# Fitting a nanobody to UPF0301 protein HKN95_04390

An acidic side chain on a protein surface is comfortable in water, and a binder that covers it must replace the hydrogen bonds it loses. A hydrophobic side chain asks instead for a partner of matching shape. This site on UPF0301 protein HKN95_04390, from Actinomycetota, mixes the two, so a nanobody must meet both demands at once.

Target sequence, possibly one domain of the protein: MTDSLVGRLLMATPSLLDPNFYRTAVLMIEHDEEGSLGVVLNRPLDIPVADYLDDWETLVVEPPVVFAGGPVQQEVALAVGRGPQSEGDISALIIGDIQLIDLDLDPAAVPFEQIRVFSGYAAWGPGQLEAELEEEAWWIVECDQEDPFTADPQALWSTILKRQGGRLALFATLPDDPGLN

Starting nanobody: EVQLQASGGGLVQAGGSLRLSCAASGRTSLLGSAAWFRQAPGKEREFVTAINWQDGSTSYTDSVKGRFTISRDNAKNTVYLEMNSLKPEDTAVYYCATRFSGFRRNLLSPEGYDYWGQGTQVTVSS

Co-folded model of the target and the binder:
Amino acid sequence: MTDSLVGRLLMATPSLLDPNFYRTAVLMIEHDEEGSLGVVLNRPLDIPVADYLDDWETLVVEPPVVFAGGPVQQEVALAVGRGPQSEGDISALIIGDIQLIDLDLDPAAVPFEQIRVFSGYAAWGPGQLEAELEEEAWWIVECDQEDPFTADPQALWSTILKRQGGRLALFATLPDDPGLN
Amino acid sequence: EVQLQASGGGLVQAGGSLRLSCAASGRTSLLGSAAWFRQAPGKEREFVTAINWQDGSTSYTDSVKGRFTISRDNAKNTVYLEMNSLKPEDTAVYYCATRFSGFRRNLLSPEGYDYWGQGTQVTVSS
């Protein structure tokens, strides 16, 4: 329970009906005794990245829109990207070669090849995520290196669960309530 | 939420040196840029220098280039300003500031920064 969740995915279980997190996959980017922070990977917005960050446009993977990273501080822009990490970065590395990107950087000078941009983030206070895990609101799974850059966000939740096999794969095939969509 | 604690000011003769520190605490993992601004009596707060927390890239206002050096220590979440060859016109209250990255991109003015230290006085006597 005390191992770091940074770089892991939280998969909203079927019991998690909060509109902010229903059927979401959350990439954890911070996890310590003061709290946790993550970005929702599969909630694209109808907002092209180029409308606000046109100098970053050529690095943005399809679909080239801002994703809703979570309900907290939606004016904050976060990005994840792939590429070599420079030494001395404040907290860039998340998992493998995936790292948090500071959008104040000059995109012409960065080594990143592909990025995804998020508006806002998900946050948990001290002990809050642990309590939600005890209540079975989330499944913890490994993040594949393509997951944060998915070209098919609508299918991501089910794709990740199917990849797990066993009982989790069965939940991915259960119909949800389409009448409430 | 980020808190900034600035320190290191003081009285120095012209030609002397000072080093300012600005320690960040709170949600430091999201920090983008940090900057020093200064405000002389009767004047508006003006940009001095900035550094990017991630890659260490810097910018300086023309009047301090070659004399001032900004740096950061990410393990301590601290930004430093080394001020050399100080002149009486450098006398001011120095403020550190920082921000999370965002869709707002105005990094050379006070409006681009959300979190501010209390300021530290630098006085350069002739």

All structures and effects here come from computer prediction, and none has been confirmed by experiment. Residues are numbered sequentially along each chain, without an antibody numbering scheme. Each variant is built on and compared with the current lead, initially the starting nanobody.

## S29->W

The binder's S29, in CDR1, hydrogen bonds to target E30. With tryptophan here, the variant is expected to be a much weaker binder. No reliable complex emerges, perhaps because the bulky ring cannot fit where the small hydroxyl does.

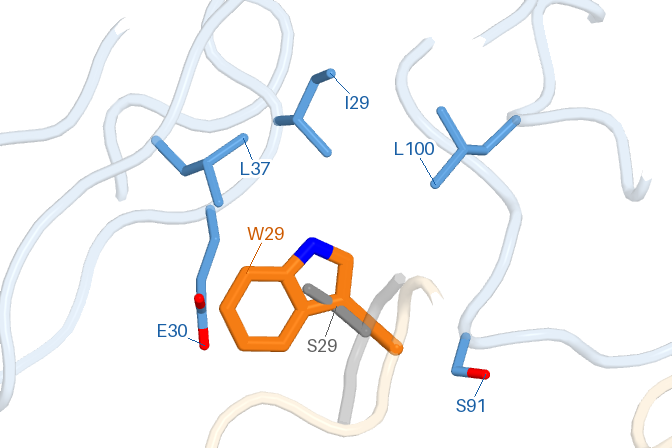
S29->W near target E30 and L37, with the old side chain gray, the new one orange and target residues blue. Here and below, any dashes link polar atoms that lie close in one sampled model; the text follows the consensus of the predictions, so the two can differ.

## R27->D

Nearby in CDR1, R27 forms a salt bridge with target E30 and rests against target L37. Aspartate is expected to hurt badly, and the binding pose becomes uncertain. Reversing the charge probably turns attraction to E30 into repulsion.

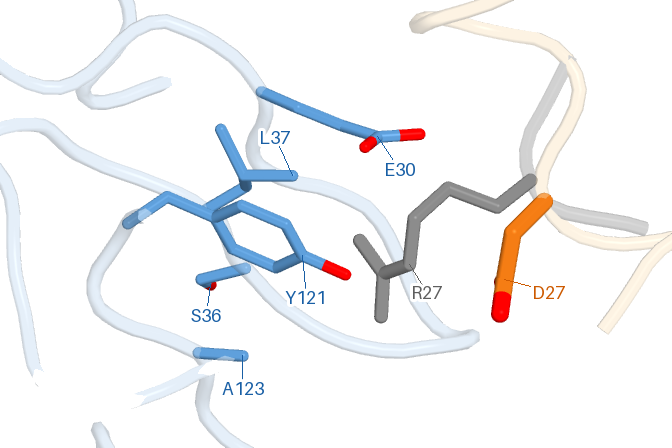
R27->D overlaid on the earlier design's pose, near target E30 and L37.

## R99->L

In CDR3, R99 makes a salt bridge with target D104. The leucine variant is expected to be a far weaker binder, with no dependable placement on the target. Leucine has neither the charge nor the reach of arginine, which likely leaves D104 short of a partner.

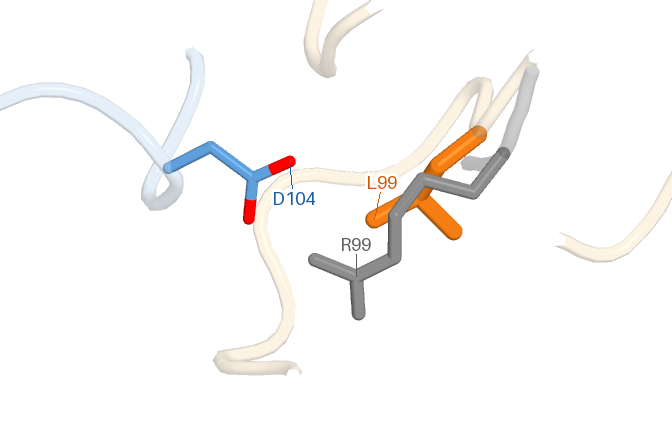
R99->L overlaid on the earlier design's pose, beside target D104.

## L30->Y

CDR1's L30 lies against a hydrophobic patch of target L37, L78 and Y121. Swapping in tyrosine is expected to hurt greatly. The model cannot settle on a complex, and the patch may suit leucine's size and shape better than a rigid ring with a polar tip.

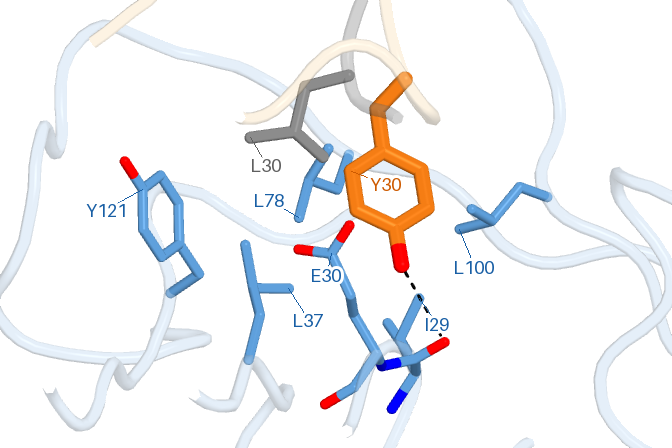
L30->Y among target L37, L78 and Y121.

## L31->V

The next binder residue, L31, only grazes target D102. Shortening it to valine is expected to give a much weaker binder, again without a trustworthy pose. So slight a contact does not explain this, though leucine may support the shape of CDR1.

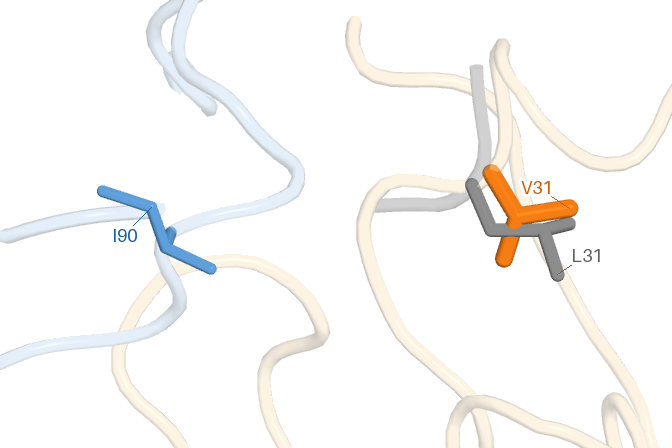
L31->V near target I90.

## R99->N

This variant puts asparagine in place of the arginine that pairs with target D104. The mutation is expected to hurt severely and leaves the docking unresolved. A short, neutral hydrogen-bond donor is apparently no substitute for a long, charged one.

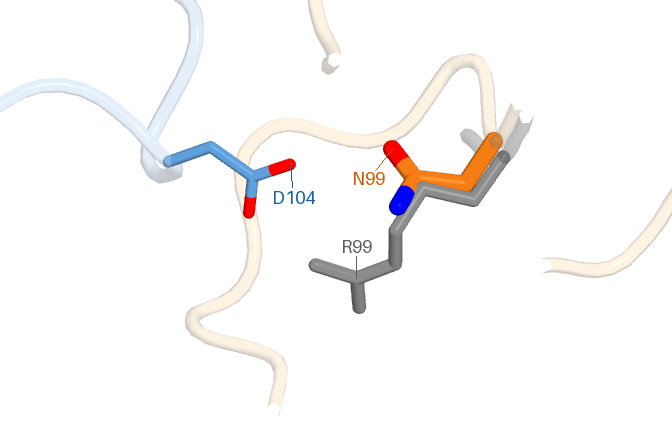
R99->N overlaid on the earlier design's pose, beside target D104.

## L30->G and Q54->G

Binder L30 covers target L37, L78 and Y121. In CDR2, Q54 contacts target D89, D102 and L105 and hydrogen bonds to the backbone of L100 and D102. The double glycine variant is expected to be a far weaker binder, and no convincing complex forms. Lost packing and looser loops are plausible causes, but the two mutations cannot be judged separately.

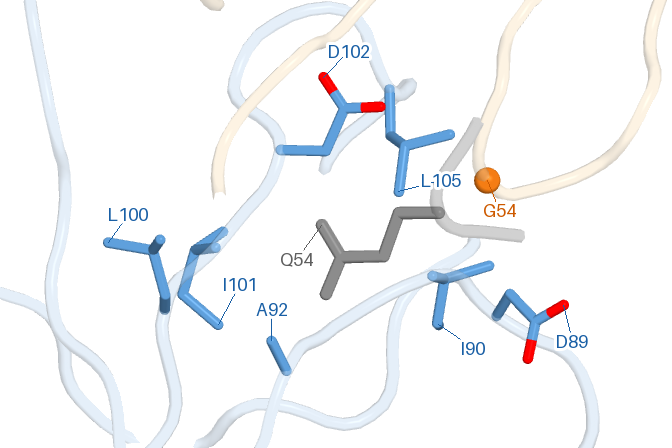
Q54->G near target D89, L100, D102 and L105.

## R99->H

Histidine now replaces R99, the salt-bridge partner of target D104. This is expected to hurt heavily, with no well-defined pose. Histidine is shorter and mostly uncharged at neutral pH, so it probably cannot keep the ion pair.

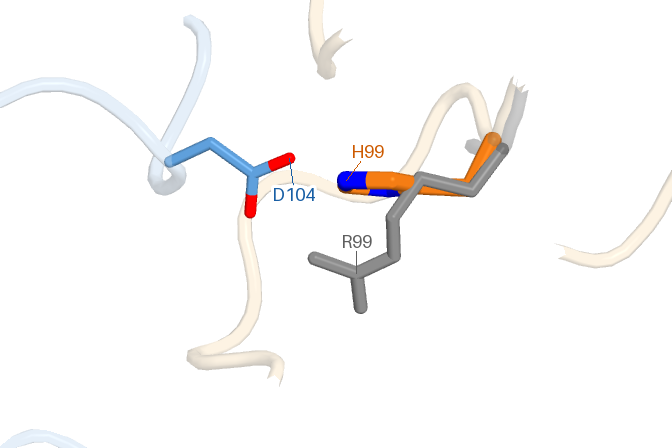
R99->H overlaid on the earlier design's pose, beside target D104.

## G32->S

CDR1's G32 makes only glancing contact with target D102 and D104. The serine variant is expected to be a stronger binder and becomes the current lead. S32 hydrogen bonds to both aspartates. That gain seems to outweigh the loss of L30's contact with target L78 and of Q54's two bonds to the target backbone.

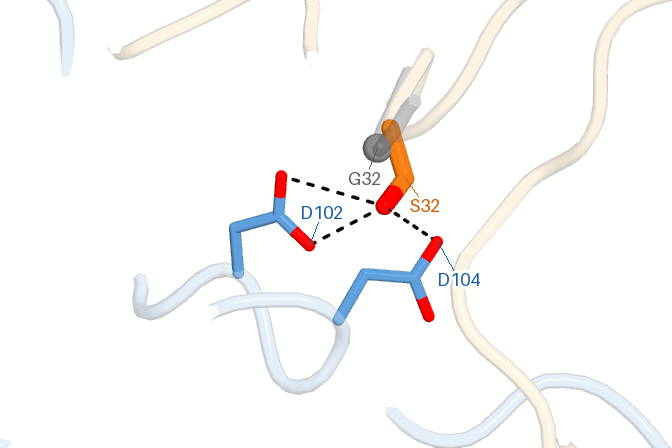
G32->S beside target D102 and D104.

## S33->T

Next door, binder S33 hydrogen bonds to target D104. Threonine is expected to help, and it is carried forward. The hydrogen bond remains, so the contacts offer no clear explanation; the added methyl may hold the hydroxyl in a useful orientation.

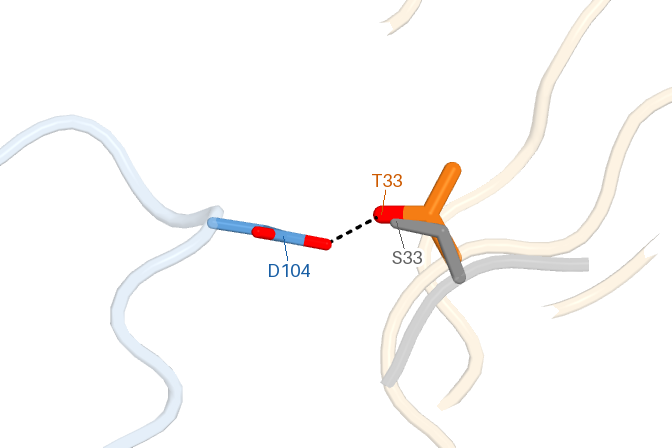
S33->T beside target D104.

## G102->D and D114->S

Both positions lie in CDR3. Binder G102 brushes target L53, E75, V76 and A77, while D114 has no lasting contact with the target. Together the mutations are expected to help, and both join the current lead.

The binder's new D102 only skims E75, V76 and A77, and S114 stays out of contact. However, binder S101 gains hydrogen bonds to the backbone and side chain of target D104, while F103 loses contact with target E75. The loop may have settled differently, but neither mutation can be credited alone.

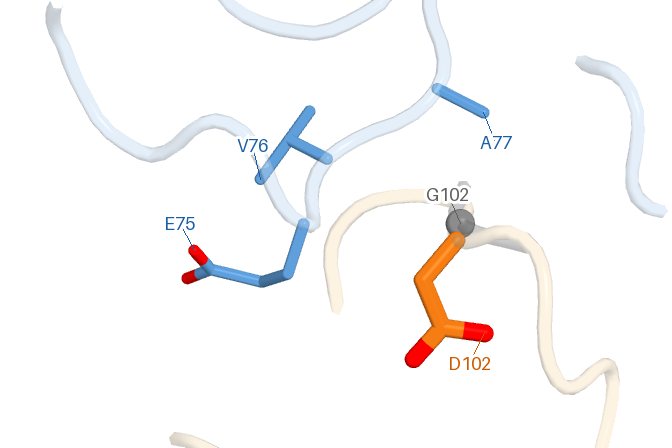
G102->D near target E75, V76 and A77.

## D102->Y

The binder's D102, lightly touching target E75, V76 and A77, becomes tyrosine. This variant is expected to be a weaker binder and is set aside.

Y102 nonetheless packs against E75 and V76. Binder F103 gains contact with V76 and a backbone bond to E75, and R105 bonds to the backbone of target L103, while S101 loses its bond to the D104 side chain. These contacts do not readily explain the decline, though the ring might strain the loop.

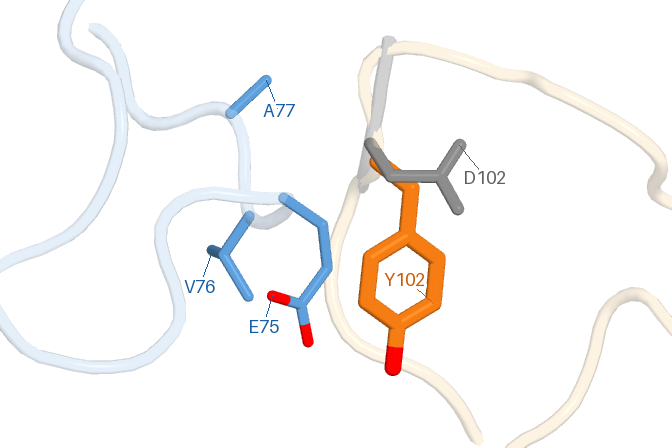
Binder D102->Y near target E75, V76 and A77.

## Q54->N

In the current lead, Q54 hydrogen bonds to the backbone of target D102 and lies against that residue and L105. Asparagine, one methylene shorter, is expected to give a stronger binder and is kept.

N54 hydrogen bonds to the D102 side chain and packs against it and target I90. Binder F103 also gains contact with target V76, although S101 loses its bond to the D104 side chain. The shorter amide seems better placed to meet the D102 carboxylate.

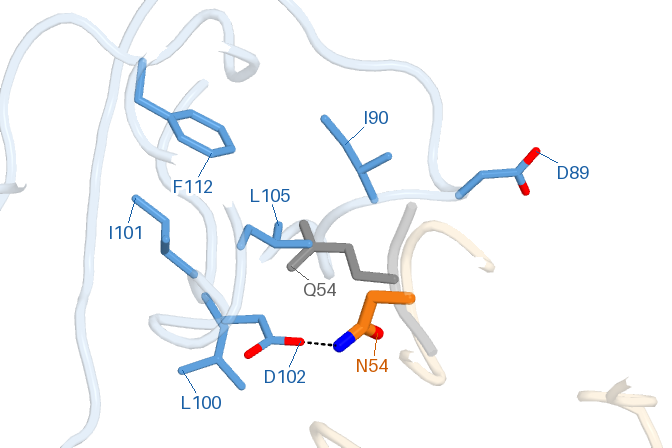
Q54->N among target I90, D102 and L105.

## N52->D

CDR2's N52 also hydrogen bonds to target D102. Aspartate is expected to make little difference, so the current lead keeps asparagine.

D52 brings negative charge close to target D102 and D104, and binder S32 loses its bond to D102. In return, D52 packs against target L105, binder D55 reaches target I90, and S101 regains its bond to D104. The gains may offset the repulsion.

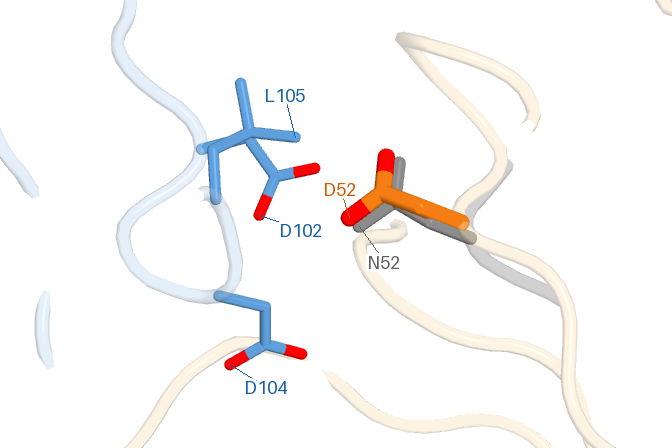
N52->D near target D102, D104 and L105.

## S101->R

Binder S101 pairs backbone to backbone with target A77, hydrogen bonds to target D102 and the backbone of L103, and packs against L103. Arginine is expected to hurt greatly. Only the A77 pairing survives. Even beside acidic residues, a positive charge seems unable to replace a small hydroxyl that fits closely.

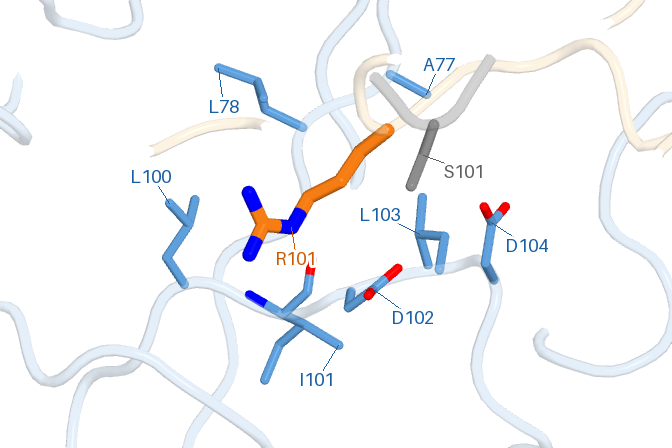
S101->R among target A77, D102, L103 and D104.

## T33->K and Y115->V

Binder T33 hydrogen bonds to target D104, and Y115, in CDR3, to target Q73. With both replaced, the variant is expected to be a weaker binder and is dropped.

K33 touches D104 without a salt bridge or hydrogen bond, and V115 has no consistent contact. Binder S32 also loses its bond to target D102, and S101 its packing against target L103. Removing two hydroxyls is a likely cause, with each mutation's share unknown.

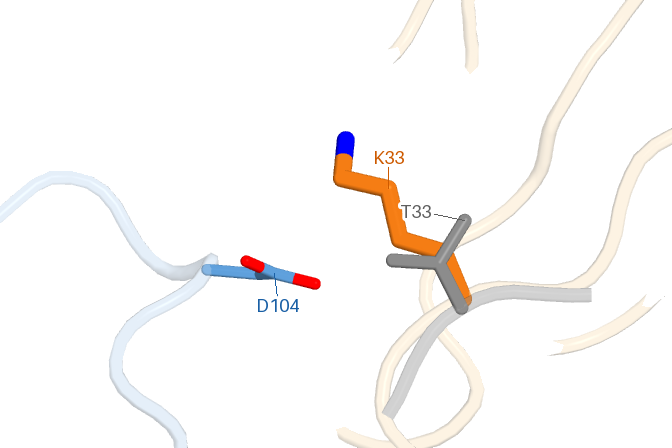
T33->K beside target D104.

## R99->V

R99 still forms its salt bridge with target D104, now alongside binder S32 and T33. Valine is expected to make this a much weaker binder, with no credible pose. The neighboring hydroxyls apparently cannot make up for the missing charge and reach.

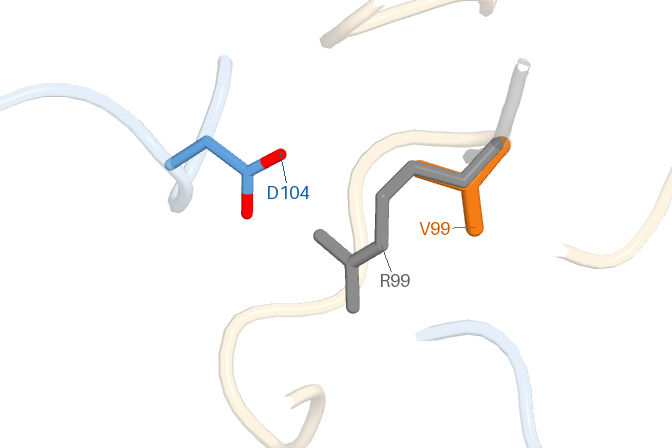
R99->V overlaid on the earlier design's pose, beside target D104.

## S32->D and F100->Y

Binder S32 hydrogen bonds to target D102 and D104 and packs against the latter, while CDR3's F100 rests on target V76. The pair of mutations is expected to hurt severely, and the complex is no longer reliably placed. An aspartate facing two target aspartates is a plausible cause, but the tyrosine may contribute too.

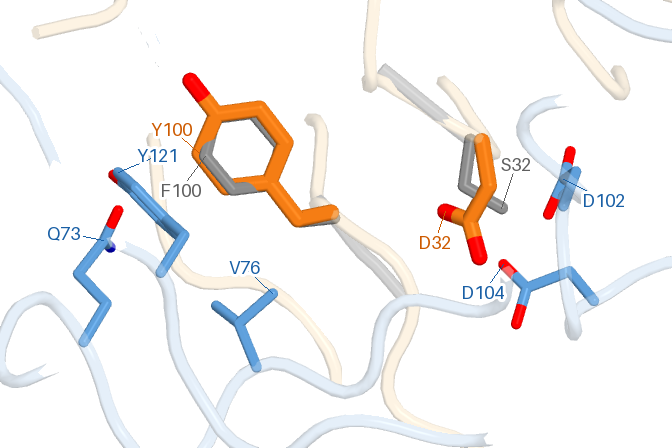
S32->D and F100->Y overlaid on the earlier design's pose, near target V76, D102 and D104.

## The final design

The best design carries G32->S, S33->T, Q54->N, G102->D and D114->S. It is expected to be a much stronger binder than the starting nanobody, and its interface is predicted with confidence.

Final nanobody: EVQLQASGGGLVQAGGSLRLSCAASGRTSLLSTAAWFRQAPGKEREFVTAINWNDGSTSYTDSVKGRFTISRDNAKNTVYLEMNSLKPEDTAVYYCATRFSDFRRNLLSPEGYSYWGQGTQVTVSS

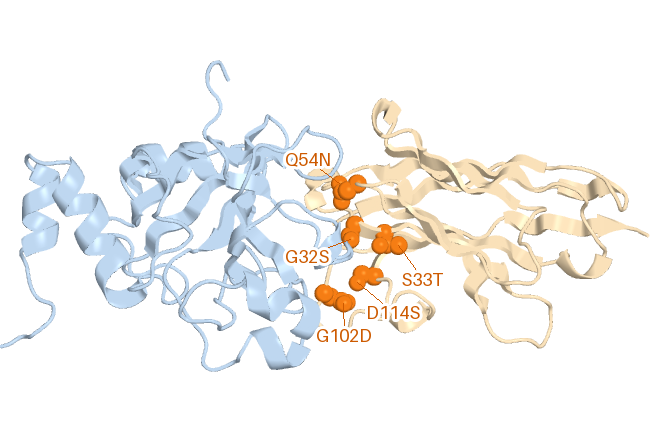
The whole final complex, with the target pale blue, the binder pale orange and side chains that differ from the start as orange spheres.

## What this target wants from a binder

The predictions favor compact, neutral hydrogen-bond donors around target D102 and D104: serine at binder positions 32 and 101, threonine at 33 and asparagine at 54. Position 52 accepts asparagine or aspartate. They also favor arginine at 99, where all four replacements are expected to hurt badly, and R27 with S29 opposite target E30.

For hydrophobic contact, they favor L30 against target L37, L78 and Y121, with L31 retained beside it. Binder F103 covers a broad patch including target Y52, L53, V66 and A77, and R105 pairs with target D55, although neither is tested by mutation.

The predictions argue against large aromatics at binder positions 29, 30 and 102, an acid at 27 and arginine at 101. Aspartate at 32 and lysine at 33 are also suspect, though each appears only with a second mutation. On this acidic surface, the models favor positive charge where it can form a salt bridge, and small polar side chains where the fit is close.